Substitutions in a nanobody against an archaeal DUF424 protein

The target is a DUF424 domain-containing protein from Archaea: MITMKVTNINGEILLAAADSELVGREFRSGRLHINVKPEFYGEMKVSDETFLSTMNICTIANLVGRHVIDLAIKANFIDPENVINIGDVPHAQMARMPE

The starting nanobody, numbered sequentially along its chain: QVQLVESGGGLVQAGGSLRLSCAASGNTDFILRMGWYRQTPGSQRELVATIYVLNKNYAGNTNYVDSVKGRFTISGDNAKNTVYLQMSSLKPEDTAVYYCNLLQLDDDPGKLKDYWGQGTQVTVSS

A model of the two together, with the target as the first chain:
Amino acid sequence: MITMKVTNINGEILLAAADSELVGREFRSGRLHINVKPEFYGEMKVSDETFLSTMNICTIANLVGRHVIDLAIKANFIDPENVINIGDVPHAQMARMPE
Amino acid sequence: QVQLVESGGGLVQAGGSLRLSCAASGNTDFILRMGWYRQTPGSQRELVATIYVLNKNYAGNTNYVDSVKGRFTISGDNAKNTVYLQMSSLKPEDTAVYYCNLLQLDDDPGKLKDYWGQGTQVTVSS
């Protein structure tokens, strides 16, 4: 399951999406730290198709978890080289070119 | 908290060049976007250029206002948490205070944060 939230800020459409099992958890690797807070990633669980449709309209995406990251890679939204690991948890950001 | 410090402004003749720098310090994790805005007295602050941060590099997508396309270039240096605005073929109309902007995921409360520098003056004489 995917948990996600869309936020409009400064002209950007930000999609924050996480594997649902990660929401409410913290991960640390060296200096890197991510707290997968529901205030940022949301509380609404969505299908893979809804997530991918939203990736098409967002201008920035912040993605946490193997499932959301693998989907985004398969759909060519992110380059695998831009994925980092925070502990065992992959994280990536995506930005779209404005049309 | 993030602090932004702009530098590189000054007086230059029309047709000249300047390079602005904006260094970010403090908690710089999870920067989403940085950019440059400018403002003249009596007007609203306007977008000049943005650069979207990818996890490894600032070599992400860029965006420019039409009036500076082909003359200005935004770039970033991940190692220094610094973005630059290379300004070429400057015109008197480019005279303004230039502000650095940073959009970040605030990792403690899980909120988006919007930071601004103090500004650096660019004056282009004819």

The structures here are models, so every effect on binding is a prediction rather than a measurement.

1. What does Y52F do in the binder's CDR2, where tyrosine hydrogen-bonds to target E12 and packs against E12, I60 and A95? The mutant is predicted to bind worse than the starting design. It has no reliable modelled pose, but losing the hydroxyl that can bond to E12 is a plausible cause.

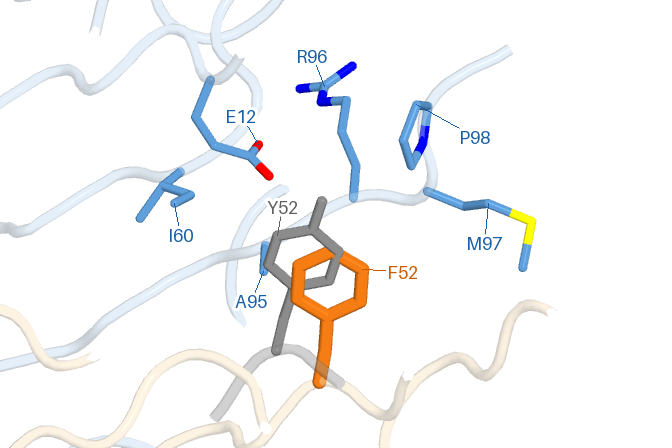
Y52F near target E12, I60 and A95, with the old side chain gray, the new one orange and target residues blue. Throughout, dashed lines are the polar contacts of just the one model drawn; the description keeps to bonds found in a majority of the models.

2. How does D107T fare in CDR3, where aspartate only grazes target H33, N35 and K37? It comes out ahead in the prediction and is kept. Threonine hydrogen-bonds to the backbone of target H33 and packs on I34, so its pairing of a hydroxyl with a methyl group seems to suit this strand.

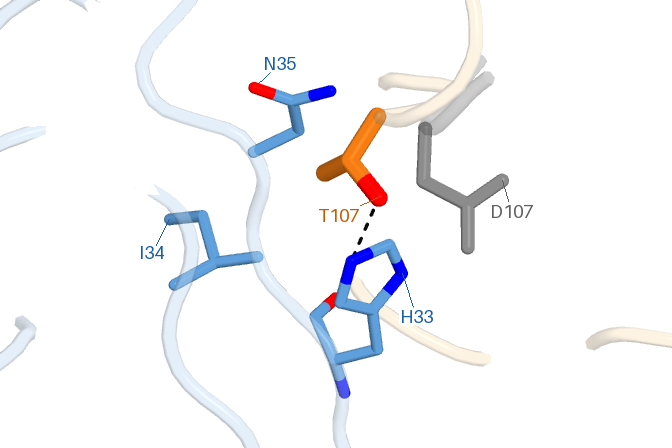
D107T beside target H33, I34 and N35.

3. In CDR1, binder F30 rests on target I34, I86 and H91; what follows from F30G? The substitution is predicted to be very damaging. No dependable pose emerges, probably because glycine has no side chain to cover this largely hydrophobic patch.

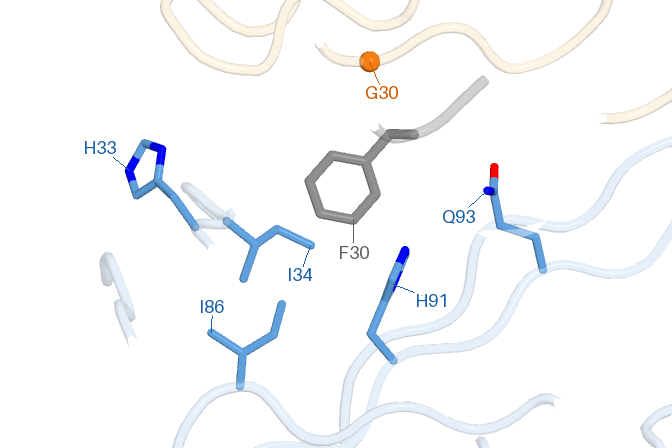
F30G with target I34, I86 and H91.

4. Binder L105, in CDR3, packs against target F40, so how does L105E compare? It is predicted to diminish binding. Glutamate still touches F40 and adds hydrogen bonds to target N62 and Q93, but these may not repay the cost of partly burying a charge.

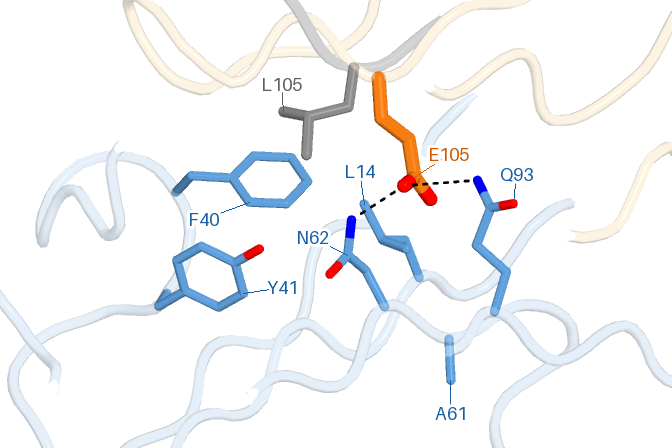
L105E among target F40, N62 and Q93.

5. What happens with F30I, which puts a branched side chain where the binder's ring meets target I34, I86 and H91? This mutant is inferior by the score. Its placement is uncertain, but the result suggests that hydrophobicity alone cannot replace the ring's shape.

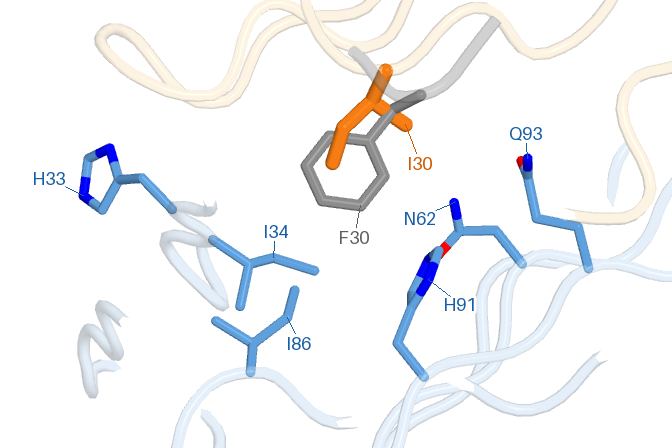
F30I facing target I34, I86 and H91.

6. What does L105Y make of the leucine's contact with target F40? The mutant is predicted to bind far worse and finds no convincing pose. Tyrosine may be too bulky here; together with the glutamate result, this points to a compact, nonpolar side chain.

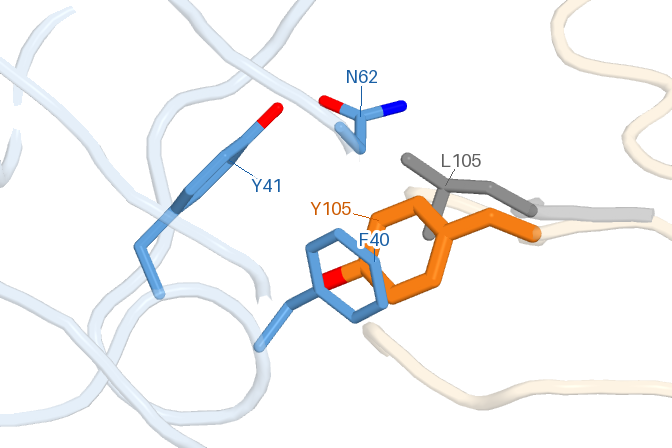
L105Y, laid onto the earlier design's pose, near target F40, Y41 and N62.

7. How does Y52H change things, given the tyrosine's hydrogen bond to target E12 and packing on I60 and A95? It is predicted to be tolerated, with no clear gain, so tyrosine stays. Histidine preserves both the bond and the packing. Since phenylalanine fell behind, the position seems to need a ring that can donate a hydrogen bond.

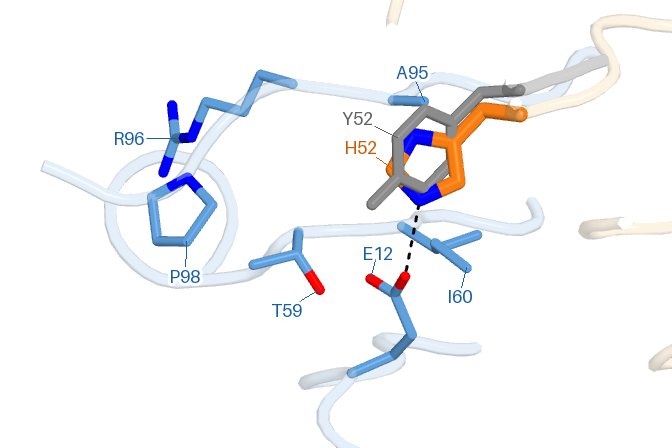
Y52H beside target E12, I60 and A95.

8. What is the effect of F30T on the binder's contact with target I34, I86 and H91? It comes out far behind in the prediction. The model offers no trustworthy pose, and threonine is presumably too small and polar for this surface.

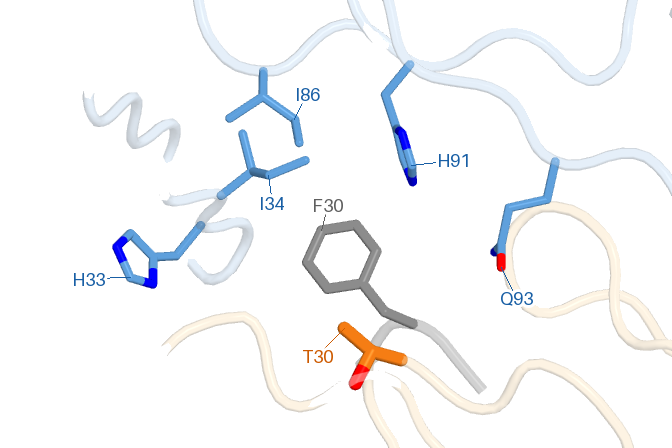
F30T with target I34, I86 and H91.

9. Binder R33, in CDR1, forms a salt bridge with target E12 and a hydrogen bond to the backbone of N10; what does R33Q do? Predicted binding is worse. Glutamine hydrogen-bonds to E12 but loses the N10 bond and the charge pairing, which likely explains the decline.

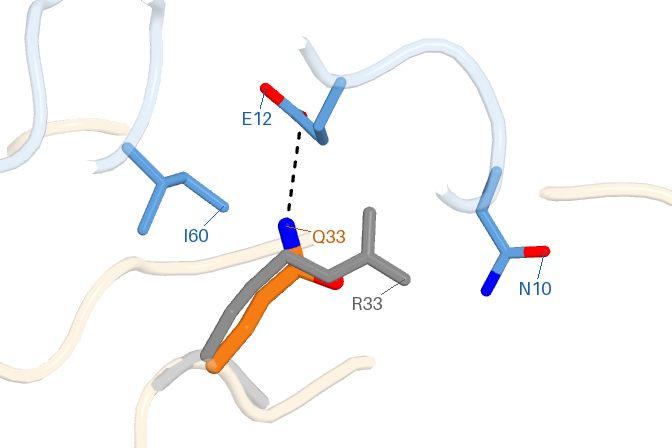
R33Q near target N10 and E12.

10. What comes of F30Y, which adds a hydroxyl to the ring lying on target I34, I86 and H91? The substitution is predicted to diminish binding sharply. With no reliable pose the cause is uncertain, though the site may lack room or a bonding partner for the hydroxyl.

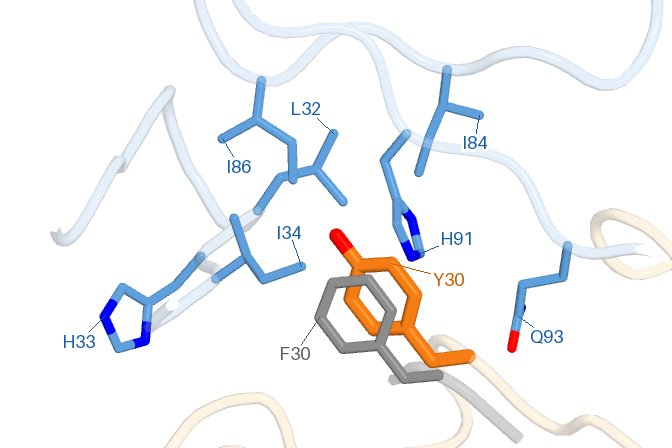
F30Y among target I34, I86 and H91.

11. In CDR2, binder N55 packs on target I84 and hydrogen-bonds to Q93 and to both the side chain and backbone of H91; how does N55E fare? It is inferior by the score. Glutamate retains I84 and the H91 side-chain bond but loses the others, perhaps because it lacks the amide's hydrogen-bond donor.

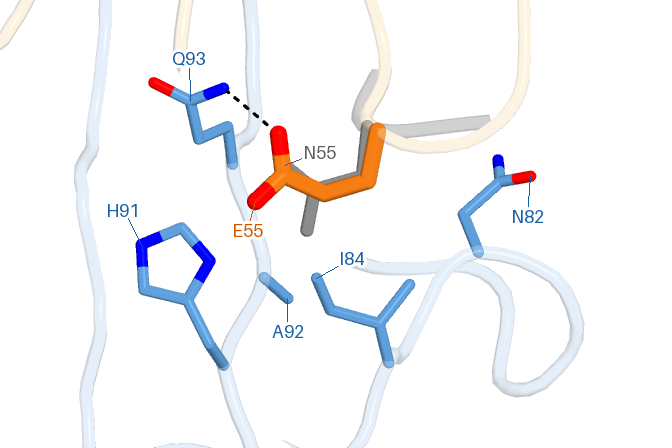
N55E beside target I84, H91 and Q93.

12. What does P109K do at a CDR3 position that merely brushes target K37? The mutant is predicted to bind far better and becomes the best design so far. Lysine itself only skims target K37 and E39, but binder F30 gains packing on target L32 and H33, and binder T107 bonds to the backbone of target N35. Removing proline may let the loop settle, and the positive charge may complement E39.

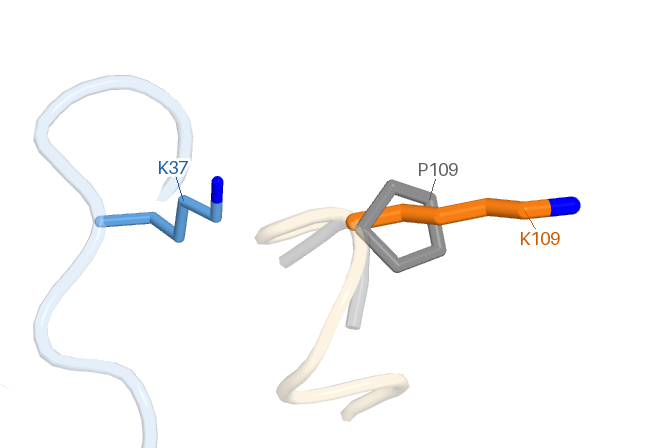
P109K near target K37.

13. Now that binder F30 spans target L32, H33, I34, I86 and H91, what does F30G do? It is again predicted to be severely damaging. Glycine makes no lasting contact, and neighboring binder D29 and I31 lose interactions too, suggesting that the ring anchors this stretch of CDR1.

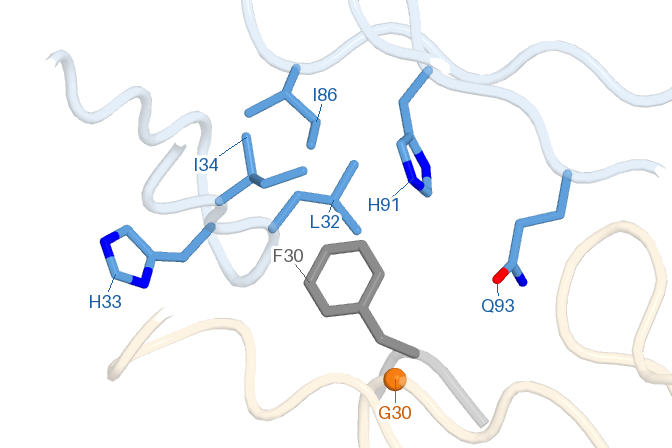
F30G with target L32, H33, I34, I86 and H91.

14. What follows from N55G, where the binder's asparagine now packs on target I84 and bonds to H91 and the backbone of N82? The mutant comes out behind in the prediction. Glycine barely reaches N82; as with glutamate, losing the amide's hydrogen bonds is a likely cost.

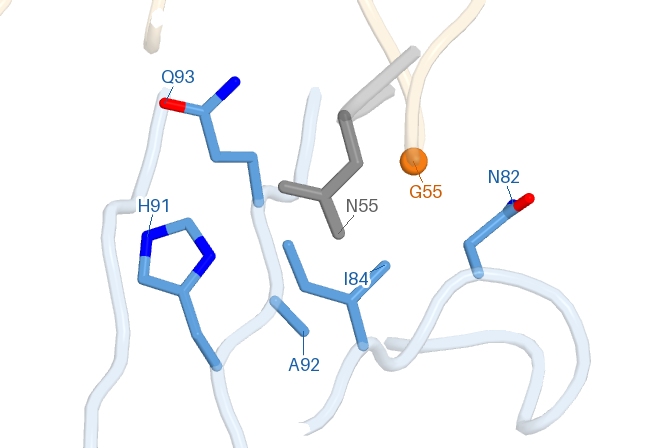
N55G near target N82, I84 and H91.

15. How does F30L fare where the binder's ring covers target L32 through I34, I86 and H91? It is predicted to bind much worse. Leucine only grazes the patch, apparently unable to match the broad, flat face of phenylalanine.

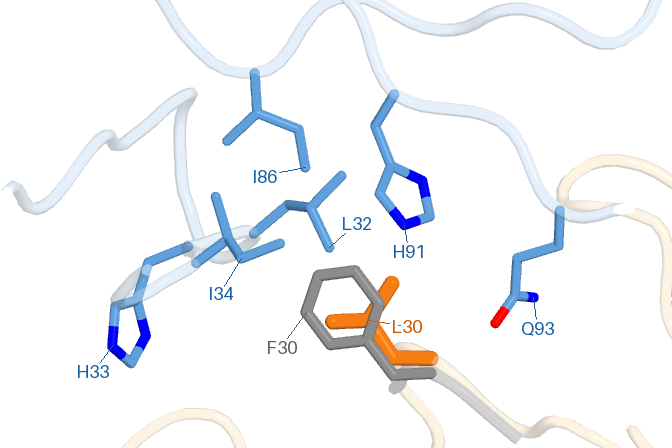
F30L facing target H33, I34 and H91.

16. Binder I31, in CDR1, hydrogen-bonds through its backbone to target Q93; what does I31V change? It is predicted to diminish binding. The backbone bond survives, so contacts at this position do not explain the result.

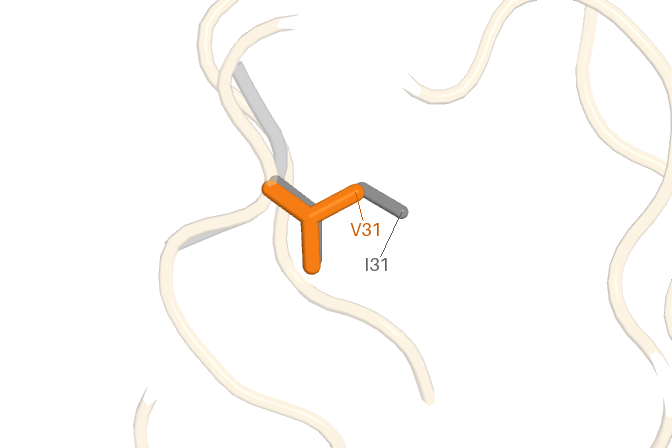
Close-up of I31V, with no target residue near enough to draw.

17. What does T50P do in CDR2, where threonine has no consistent contact with the target? It is predicted to be advantageous and joins D107T and P109K. Proline just brushes target E12, while binder K56 gains packing on target N82 and binder N61 loses a bond to the backbone of target A95. The benefit may be indirect, through a stiffer backbone.

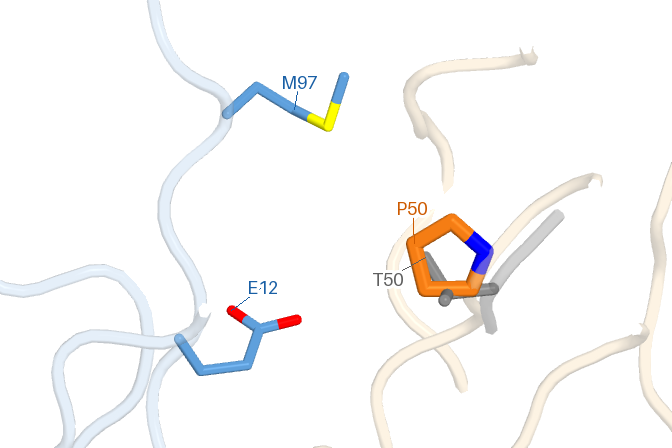
T50P near target E12 and M97.

18. How does K109D compare with the lysine that skims target K37 and E39? It is inferior by the score. Aspartate gains a backbone hydrogen bond to K37, but binder F30 loses packing on target H33 and binder T107 on target I34. A negative charge near E39 may be unfavorable.

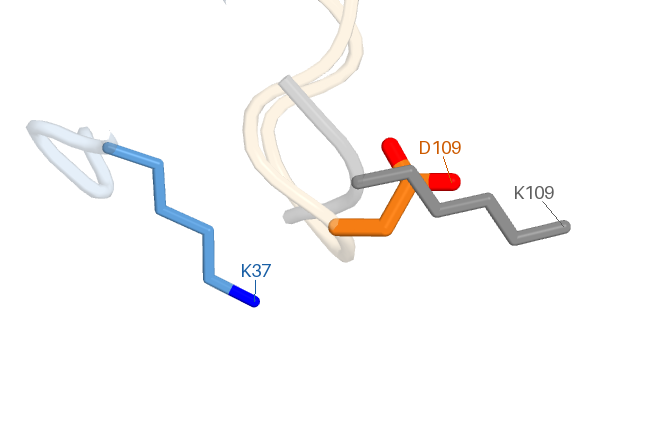
K109D beside target K37.

19. Binder D114, in CDR3, hydrogen-bonds to target N10; what happens with D114S? The mutant comes out far behind in the prediction. Serine holds no steady contact, the pose shifts, and binder Y52 loses its bond to target E12. The aspartate probably helps fix the binder's orientation.

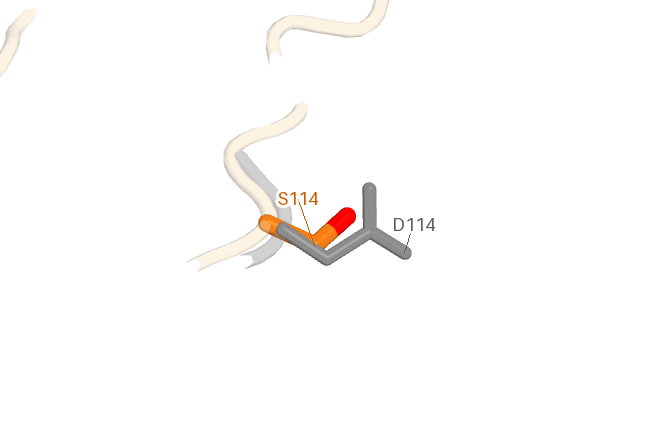
Close-up of D114S, with the old binder laid onto the new pose and no target residue near enough to draw.

The best design overall carries T50P, D107T and P109K. It has a confidently modelled interface and is predicted to bind far better than the start: QVQLVESGGGLVQAGGSLRLSCAASGNTDFILRMGWYRQTPGSQRELVAPIYVLNKNYAGNTNYVDSVKGRFTISGDNAKNTVYLQMSSLKPEDTAVYYCNLLQLDTDKGKLKDYWGQGTQVTVSS

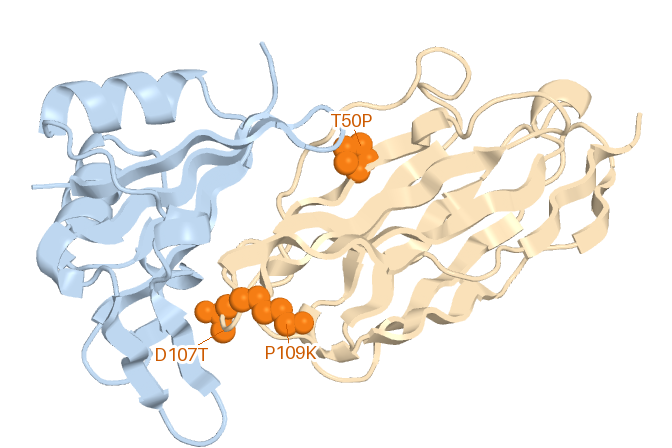
The final complex, with the target pale blue, the binder pale orange and side chains that differ from the start as orange spheres.

For this target, the predictions favor phenylalanine at binder position 30, covering the target patch around I34, I86 and H91; smaller side chains and tyrosine all fall behind. Target E12 is best served by a positive charge at binder 33 and a hydrogen-bonding ring, tyrosine or histidine, at 52. The models also prefer asparagine at binder 55 against target I84 and H91, leucine at 105 against target F40, threonine at 107 along the target's H33–N35 strand, and aspartate at 114 for target N10.

At the edges of the interface, the predictions favor lysine at binder 109, proline at 50 and isoleucine at 31, for reasons that remain less clear. They argue against acidic side chains at binder 55, 105 and 109, a bulky ring at 105, and removing the polar groups that engage target E12 and N10.